Side-chain changes in a minibinder against a YerC/YecD protein

The starting design was a 69-residue helical minibinder, modelled with its first two helices against a largely helical patch on a TrpR-like protein, YerC/YecD, from the Microgenomates group. All structures and outcomes here were computed, and none was tested experimentally.

Target: MSRISKHPNEEIVENKLYDIFINSIKNINQTEDVVSFLNDLLSPQEKVMLAKRIGVAYLLLQGKYTYDEIKKALRVSLGTIAKIHAVLALQGEGFRKTLQKIIFKKNVKNSLSELLEILTPLPPKGVSRGEWHKSRRQARWKREEPL

Starting binder: DEMSSEEFQATFTALFEAAVNSGSPDELRQFLQFLDEFEKDEDDDDDDEENRAFIRRMKRMVRELLASQ

On the binder's first helix, Thr11, Ala14 and Leu15 covered a surface formed by target Ala82, His85, Ala86 and Leu90. On the second, Phe34 lay against target Tyr67, Leu78 and Ala82, and Phe38 against Leu78. Binder Met3, in the opening loop, rested on target Lys83. Each variant was made from, and compared with, the best design so far, the incumbent.

The first change, Phe34Leu, replaced the ring spanning target Tyr67, Leu78 and Ala82. The model expected binding to hold, so the starting design stayed. Leucine reached only Tyr67, which suggested that the ring's other contacts contributed little.

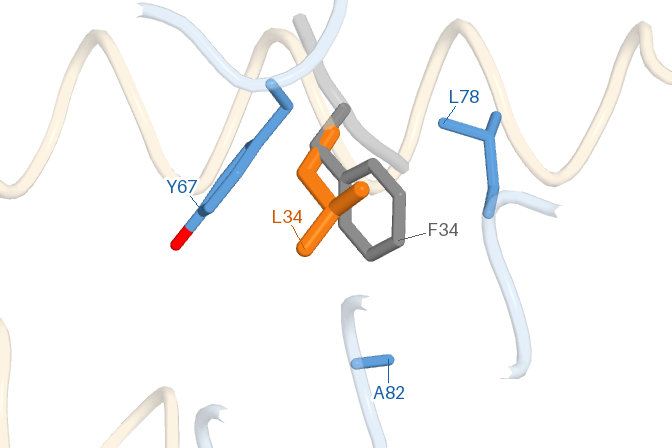
Phe34Leu beside target Tyr67, Leu78 and Ala82, with the old side chain gray, the new one orange and target residues blue. Dashes in these pictures mark polar contacts in a single prediction; only those that persist from model to model count as bonds in the text.

Leu15Ile altered the residue lying on target Ala82, His85 and Ala86. Against the incumbent, the predicted advantage went to the variant, which took over. Isoleucine kept the same partners, while binder Ala18 gained target Ala89, binder Glu37 gained packing and a backbone hydrogen bond at target Asp68, and Phe34 left target Leu78. Branching closer to the backbone may have seated both helices differently.

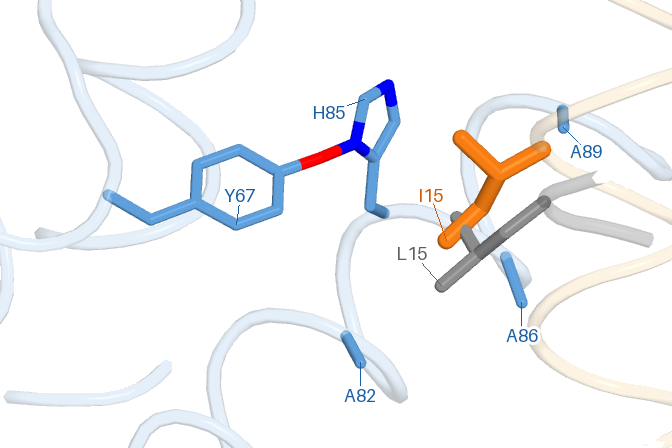
Leu15Ile with target Ala82, His85, Ala86 and Ala89.

Met3Trp/Phe38Leu/Asp41Arg/Asp43Asn replaced residues on target Lys83 and Leu78, plus two aspartates that formed salt bridges to target Lys71 in the incumbent. The predicted effect on affinity was severely detrimental, and no reliable complex emerged. Removing both acids and putting a positive charge near the lysine was a plausible cause, though not an isolated one.

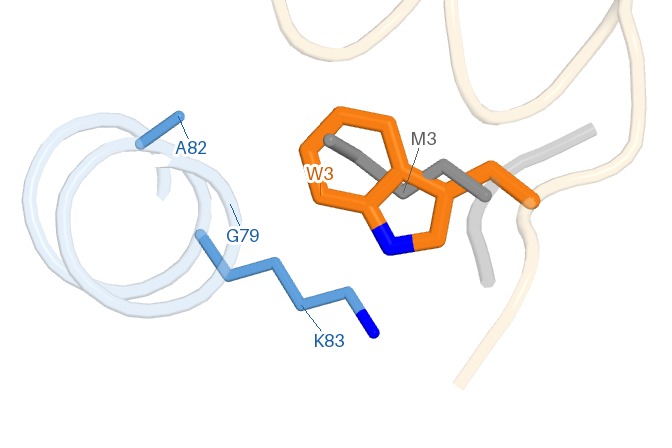
Met3Trp with target Gly79, Ala82 and Lys83.

Ala19Glu changed a first-helix residue with no consistent target contact. With glutamate present, the modelled hold loosened drastically, leaving the binder's placement uncertain. The contacts did not explain this, although a larger, charged side chain might have crowded the interface edge or disturbed the binder's fold.

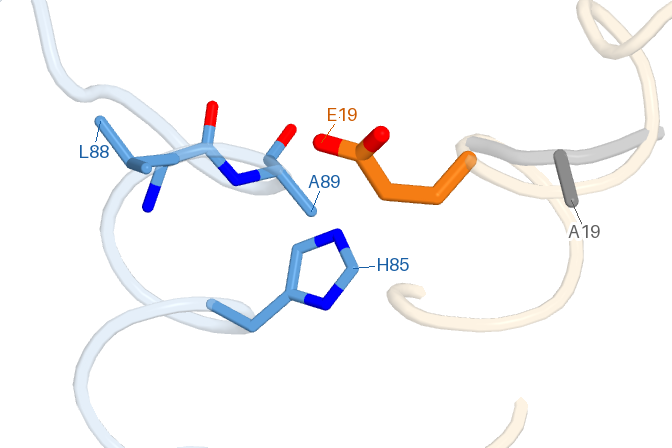
Ala19Glu, overlaid on the incumbent's pose, with target His85, Leu88 and Ala89.

Glu7His/Gln30Asn/Phe34Leu/Asp43Glu involved glancing contacts with target Lys83 and Gly63, the ring on Tyr67 and Ala82, and a bridge to Lys71, respectively. The model expected binding to fall sharply and could not place the binder dependably. Leu34 had been tolerated before Ile15 arrived, so either that context or the other changes could have mattered.

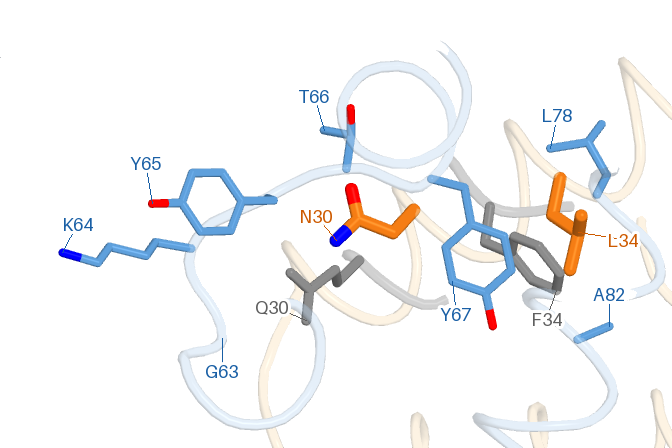
Phe34Leu and Gln30Asn with target Gly63 through Tyr67, Leu78 and Ala82.

In Thr11Asp/Phe34Ile/Glu37Tyr, the threonine had covered target Ala82 and Ala86, the phenylalanine had met Tyr67 and Ala82, and the glutamate had hydrogen-bonded to the backbone of Tyr67 and Asp68. The predicted comparison heavily favored the incumbent, and the variant had no trustworthy pose. Burying aspartate against alanines would be costly, but the other changes could share the blame.

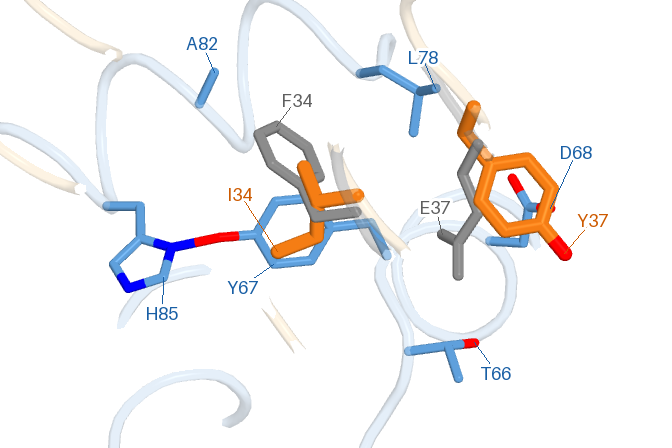
Glu37Tyr and Phe34Ile, overlaid on the incumbent's pose, with target Thr66, Tyr67, Asp68, Leu78 and Ala82.

Thr11Ser/Gln33Met/Phe38Tyr/Asp43Asn changed residues touching, in order, the target's Ala82 and Ala86, Thr66, Leu78 and Lys71. The expected effect on affinity was detrimental. Tyr38 stayed on Leu78, but Ser11 and Met33 only grazed the target, Asn43 lost the salt bridge, and binder Glu37 let go of target Asp68. Several small losses probably added up.

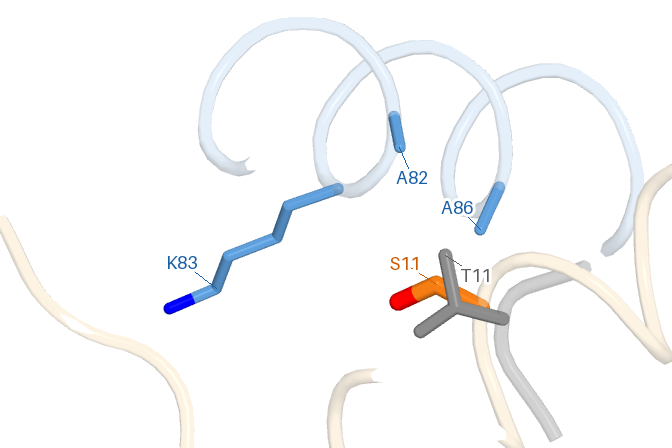
Thr11Ser with target Ala82, Lys83 and Ala86.

Glu27Ala removed an acid on the second helix that had no regular partner on the target. With it, the predicted hold stayed about level, and the incumbent remained. Alanine made no lasting contact either, as expected away from the interface, although binder Glu37 picked up target Thr66.

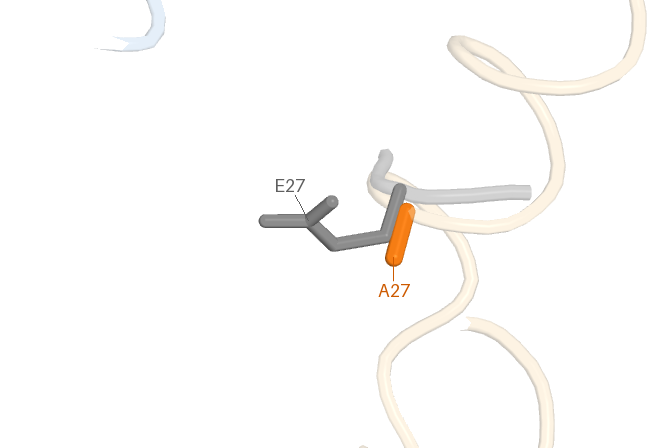
Glu27Ala, with no target residue near enough to draw.

Asp41Trp replaced the acid that paired with target Lys71 and lay against Leu78. The model expected binding to drop steeply and found no convincing arrangement. This single change marked position 41 as sensitive, whether through the lost charge pair, the bulk of the indole, or both.

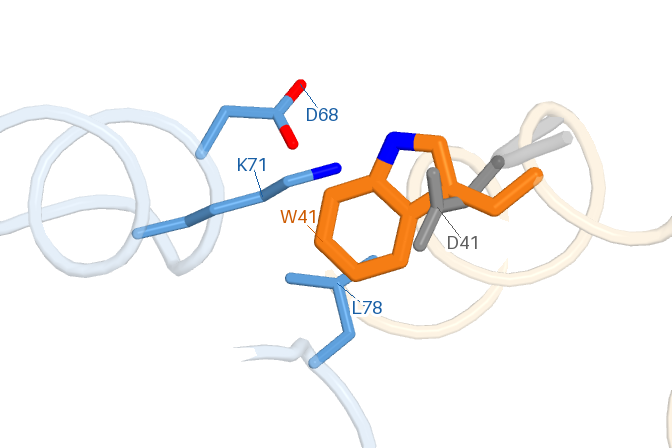
Asp41Trp, overlaid on the incumbent's pose, with target Asp68, Lys71 and Leu78.

Phe38Tyr, now alone, added a hydroxyl to the ring on target Leu78. Variant and incumbent tied in predicted binding, so phenylalanine stayed. Tyrosine kept the contact, suggesting that the ring did the work and the hydroxyl was merely accommodated.

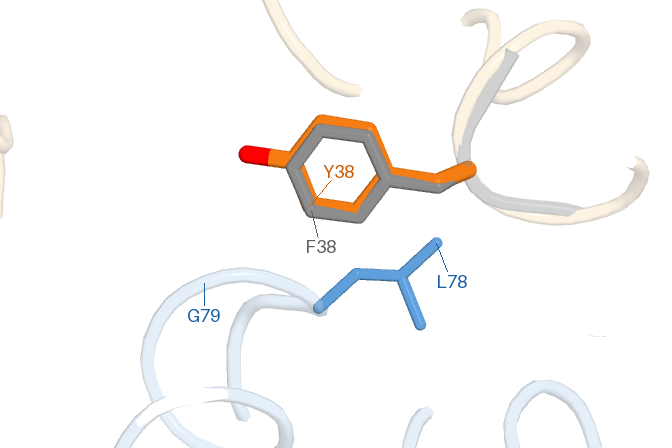
Phe38Tyr with target Leu78 and Gly79.

Ile15Arg/Gln30Ile/Phe34Tyr/Glu37Asp altered the packing on target Ala82, His85 and Ala86, the light touch on Gly63, the ring on Tyr67 and the backbone bonds to Tyr67 and Asp68. The computed effect on affinity was strongly detrimental, with no credible docking. Arginine seemed a poor match for the alanine surface, and aspartate may have been too short for those bonds, but neither was tested alone.

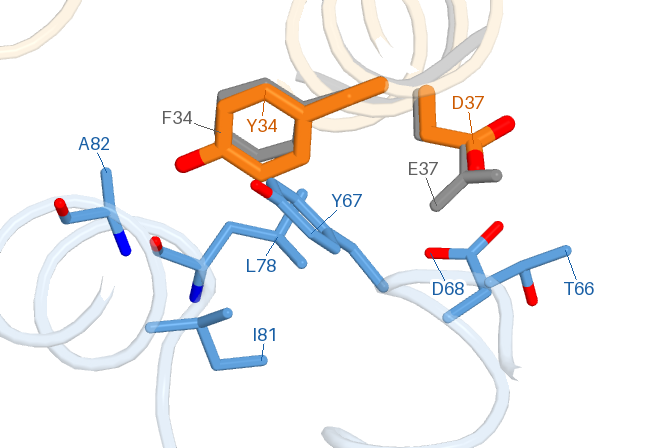
Glu37Asp and Phe34Tyr, overlaid on the incumbent's pose, with target Thr66, Tyr67, Asp68, Leu78 and Ala82.

Ile15Met/Gln33Tyr/Phe34Leu changed the residue on target Ala82, His85 and Ala86 along with those on Thr66 and Tyr67. With these present, the predicted hold loosened greatly and the pose became unreliable. Flexible methionine may have fitted less snugly than isoleucine, though its part could not be separated from the rest.

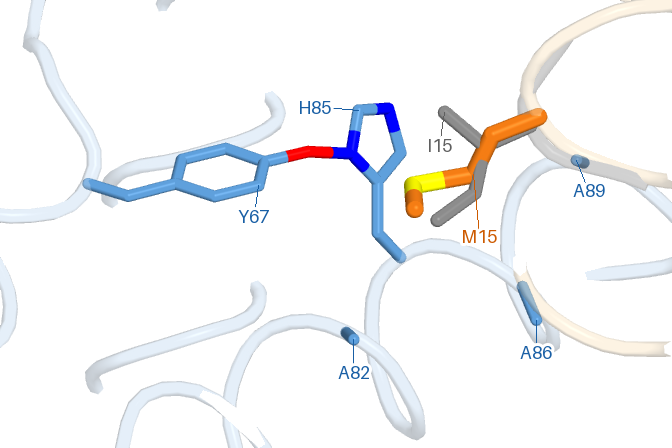
Ile15Met, overlaid on the incumbent's pose, with target Ala82, His85 and Ala86.

In Ala18Ser/Gln30Arg/Phe34Asn, the old residues had rested on target Ala89, brushed Gly63, and covered Tyr67 and Ala82, respectively. The model expected binding to rise, and this became the incumbent. Ser18 and Arg30 kept much the same contacts, while Asn34 stayed against Tyr67 and hydrogen-bonded to its backbone. Binder Glu37 gained a hydrogen bond to target Thr66, and binder Ala14 left target Ala86. Exposed backbone near the target's loop probably suited polar partners, although no single change could be credited.

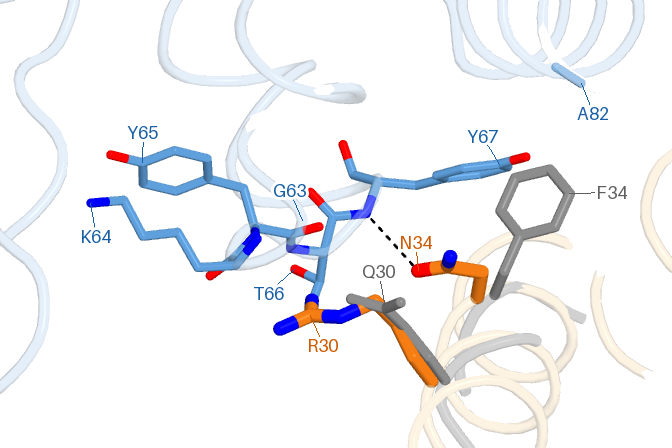
Phe34Asn and Gln30Arg with target Gly63 through Tyr67 and Ala82.

Asp1Leu/Thr11Ile/Asn34Leu replaced residues that hydrogen-bonded to target Thr80, sat on Ala82 and Ala86, and bonded to the Tyr67 backbone. The incumbent held a large predicted advantage, and the variant could not be positioned with confidence. Leucine side chains could supply neither hydrogen bond, and isoleucine may have crowded the alanines.

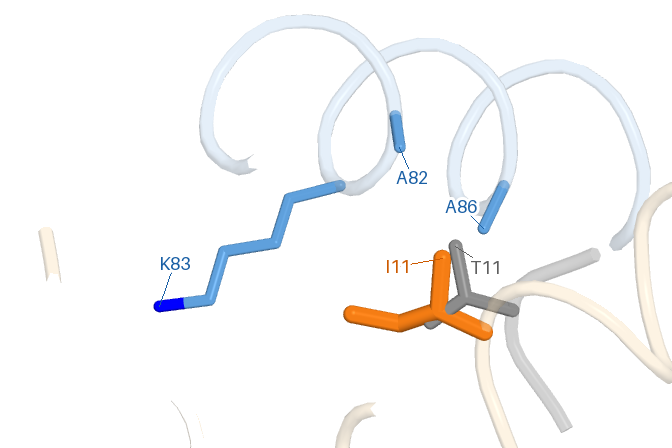
Thr11Ile with target Ala82, Lys83 and Ala86.

Ile15Leu/Glu37Tyr/Phe38Leu changed the packing on target Ala82, His85 and Ala86, the hydrogen bonds to Thr66, Tyr67 and Asp68, and the ring on Leu78 and Gly79. The predicted effect on affinity was heavily detrimental. Leu15 kept its partners, Tyr37 packed on Thr66 and Asp68 without hydrogen bonds, and Leu38 reached only Leu78. Binder Asp1 gained a salt bridge to target Arg53, but binder Thr11 and Ser18 lost target Ala86 and Ala89. That echoed the earlier hint that Ile15 helped seat the first helix.

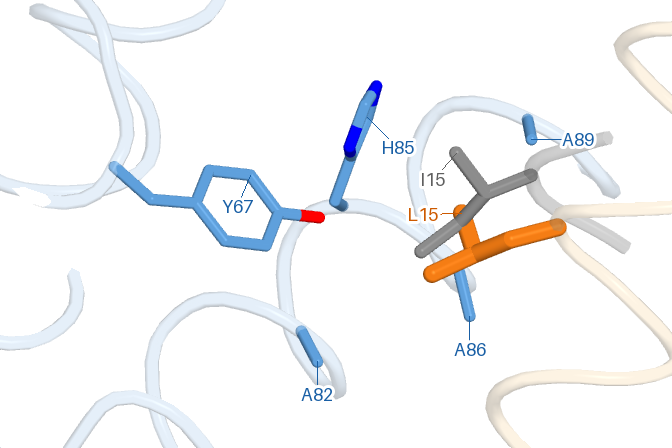
Ile15Leu with target Ala82, His85, Ala86 and Ala89.

Phe38Tyr returned, with the phenylalanine now lying on target Leu78 and Gly79. With tyrosine present, the modelled hold was essentially unchanged, and it was not adopted. Both contacts survived, though binder Met3 slipped off target Gly79. The two rings again looked interchangeable.

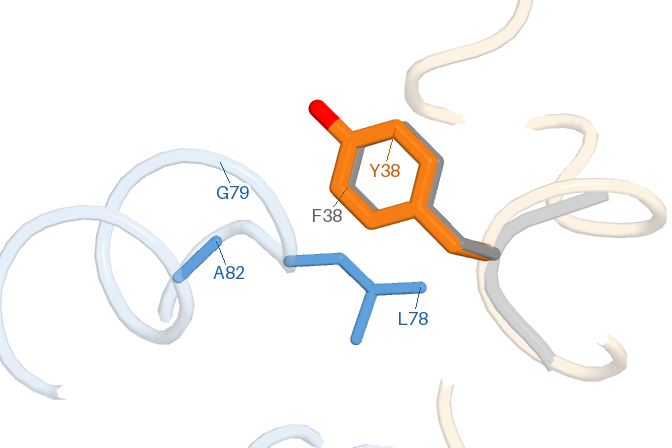
Phe38Tyr with target Leu78, Gly79 and Ala82.

Glu17Gln neutralized a first-helix residue that did not regularly meet the target. The model expected binding to hold, leaving the incumbent in place. Glutamine also stayed clear of the target. Binder Asp1 gained a backbone hydrogen bond with target Lys83 and Met3 lost target Gly79, apparently to no net effect.

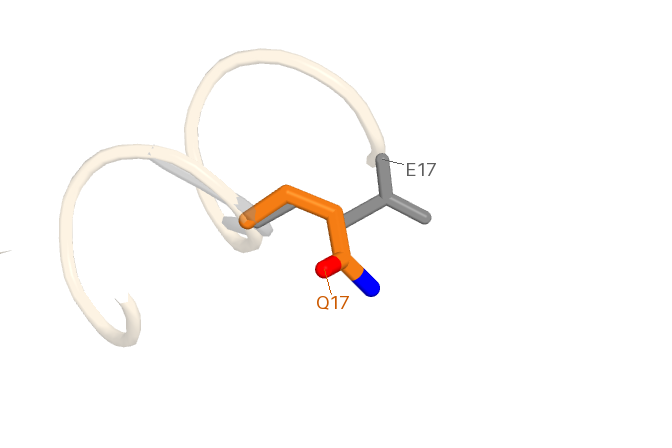
Glu17Gln, with no target residue within drawing range.

Glu37Ala/Phe38Tyr/Glu42Ile/Ile55Leu changed the glutamate bonded to target Thr66, Tyr67 and Asp68, the ring on Leu78 and Gly79, and two residues without stable target contacts. The predicted advantage went to the variant, the new incumbent. Ala37 only skimmed Asp68 and Leu78, Tyr38 kept the ring's contacts, and Ile42 and Leu55 stayed off the target. Binder Arg30 gained a hydrogen bond to the backbone of target Gly63, while Met3 left Gly79. Glu37's bonds were evidently dispensable here. Removing an acid near target Asp68 may have helped, as might changes within the binder's fold, while Tyr38 alone had been neutral.

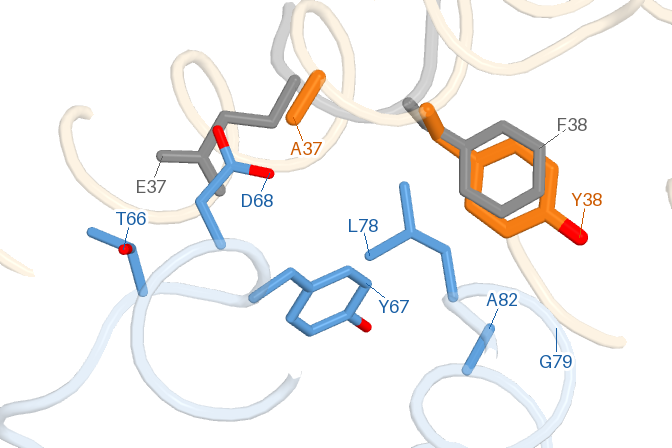
Glu37Ala and Phe38Tyr with target Thr66, Tyr67, Asp68, Leu78 and Gly79.

Glu2Ile/Ile15Met/Asn34Phe/Tyr38Phe altered a faint contact with target Lys83, the packing on Ala82, His85 and Ala86, the bond to Tyr67's backbone, and the ring on Leu78 and Gly79. The expected effect on affinity was sharply detrimental, with no dependable complex. Since either ring had served at 38, Met15 and the loss of Asn34 were likelier causes.

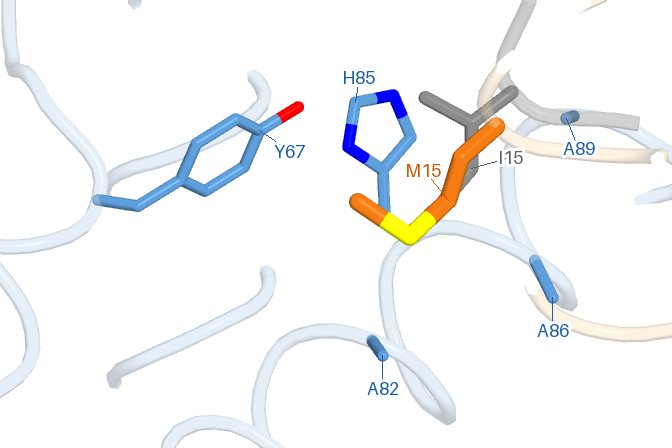
Ile15Met with target Ala82, His85, Ala86 and Ala89.

The best design overall carried Leu15Ile/Ala18Ser/Gln30Arg/Phe34Asn/Glu37Ala/Phe38Tyr/Glu42Ile/Ile55Leu. It was predicted to bind far better than the start, with a confidently modelled interface.

Final binder: DEMSSEEFQATFTAIFESAVNSGSPDELRRFLQNLDAYEKDIDDDDDDEENRAFLRRMKRMVRELLASQ

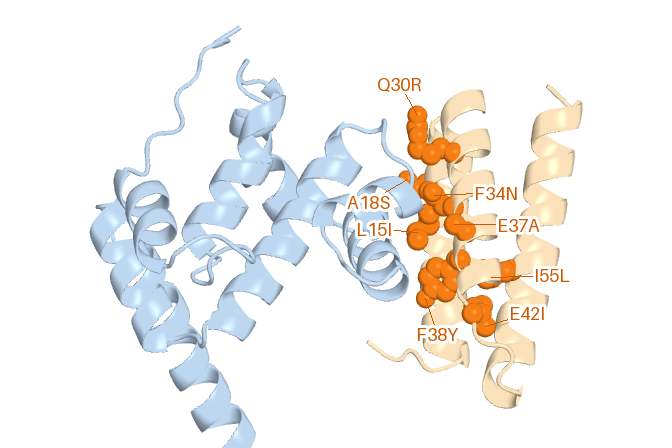
The final complex, with the target pale blue, the binder pale orange and side chains differing from the start as orange spheres.

The predictions favored compact, uncharged side chains against the target helix running from Ala82 to Leu90. Binder Thr11, Phe12, Ala14, Ile15 and Ser18 covered it, and isoleucine at 15 was the only gain traced to a single change. Toward the target's Gly63 to Tyr67 stretch, they favored polar groups able to reach backbone, namely Arg30 and Asn34, with alanine sufficient at 37. Target Leu78 and Gly79 suited either phenylalanine or tyrosine at 38, and target Lys71 suited aspartate at 41. At the binder's N terminus, Asp1 hydrogen-bonded to target Thr80 and Met3 rested on Lys83.

The clearest things to avoid were tryptophan at 41 and glutamate at 19, each strongly disfavored on its own. Replacing Thr11, Ile15, Asn34 or Asp43, or putting tyrosine at 37 or leucine at 38, also accompanied weaker predicted binding, but only in combinations, so those warnings were less certain. Binder positions 17 and 27 tolerated losing their charge, with no predicted gain.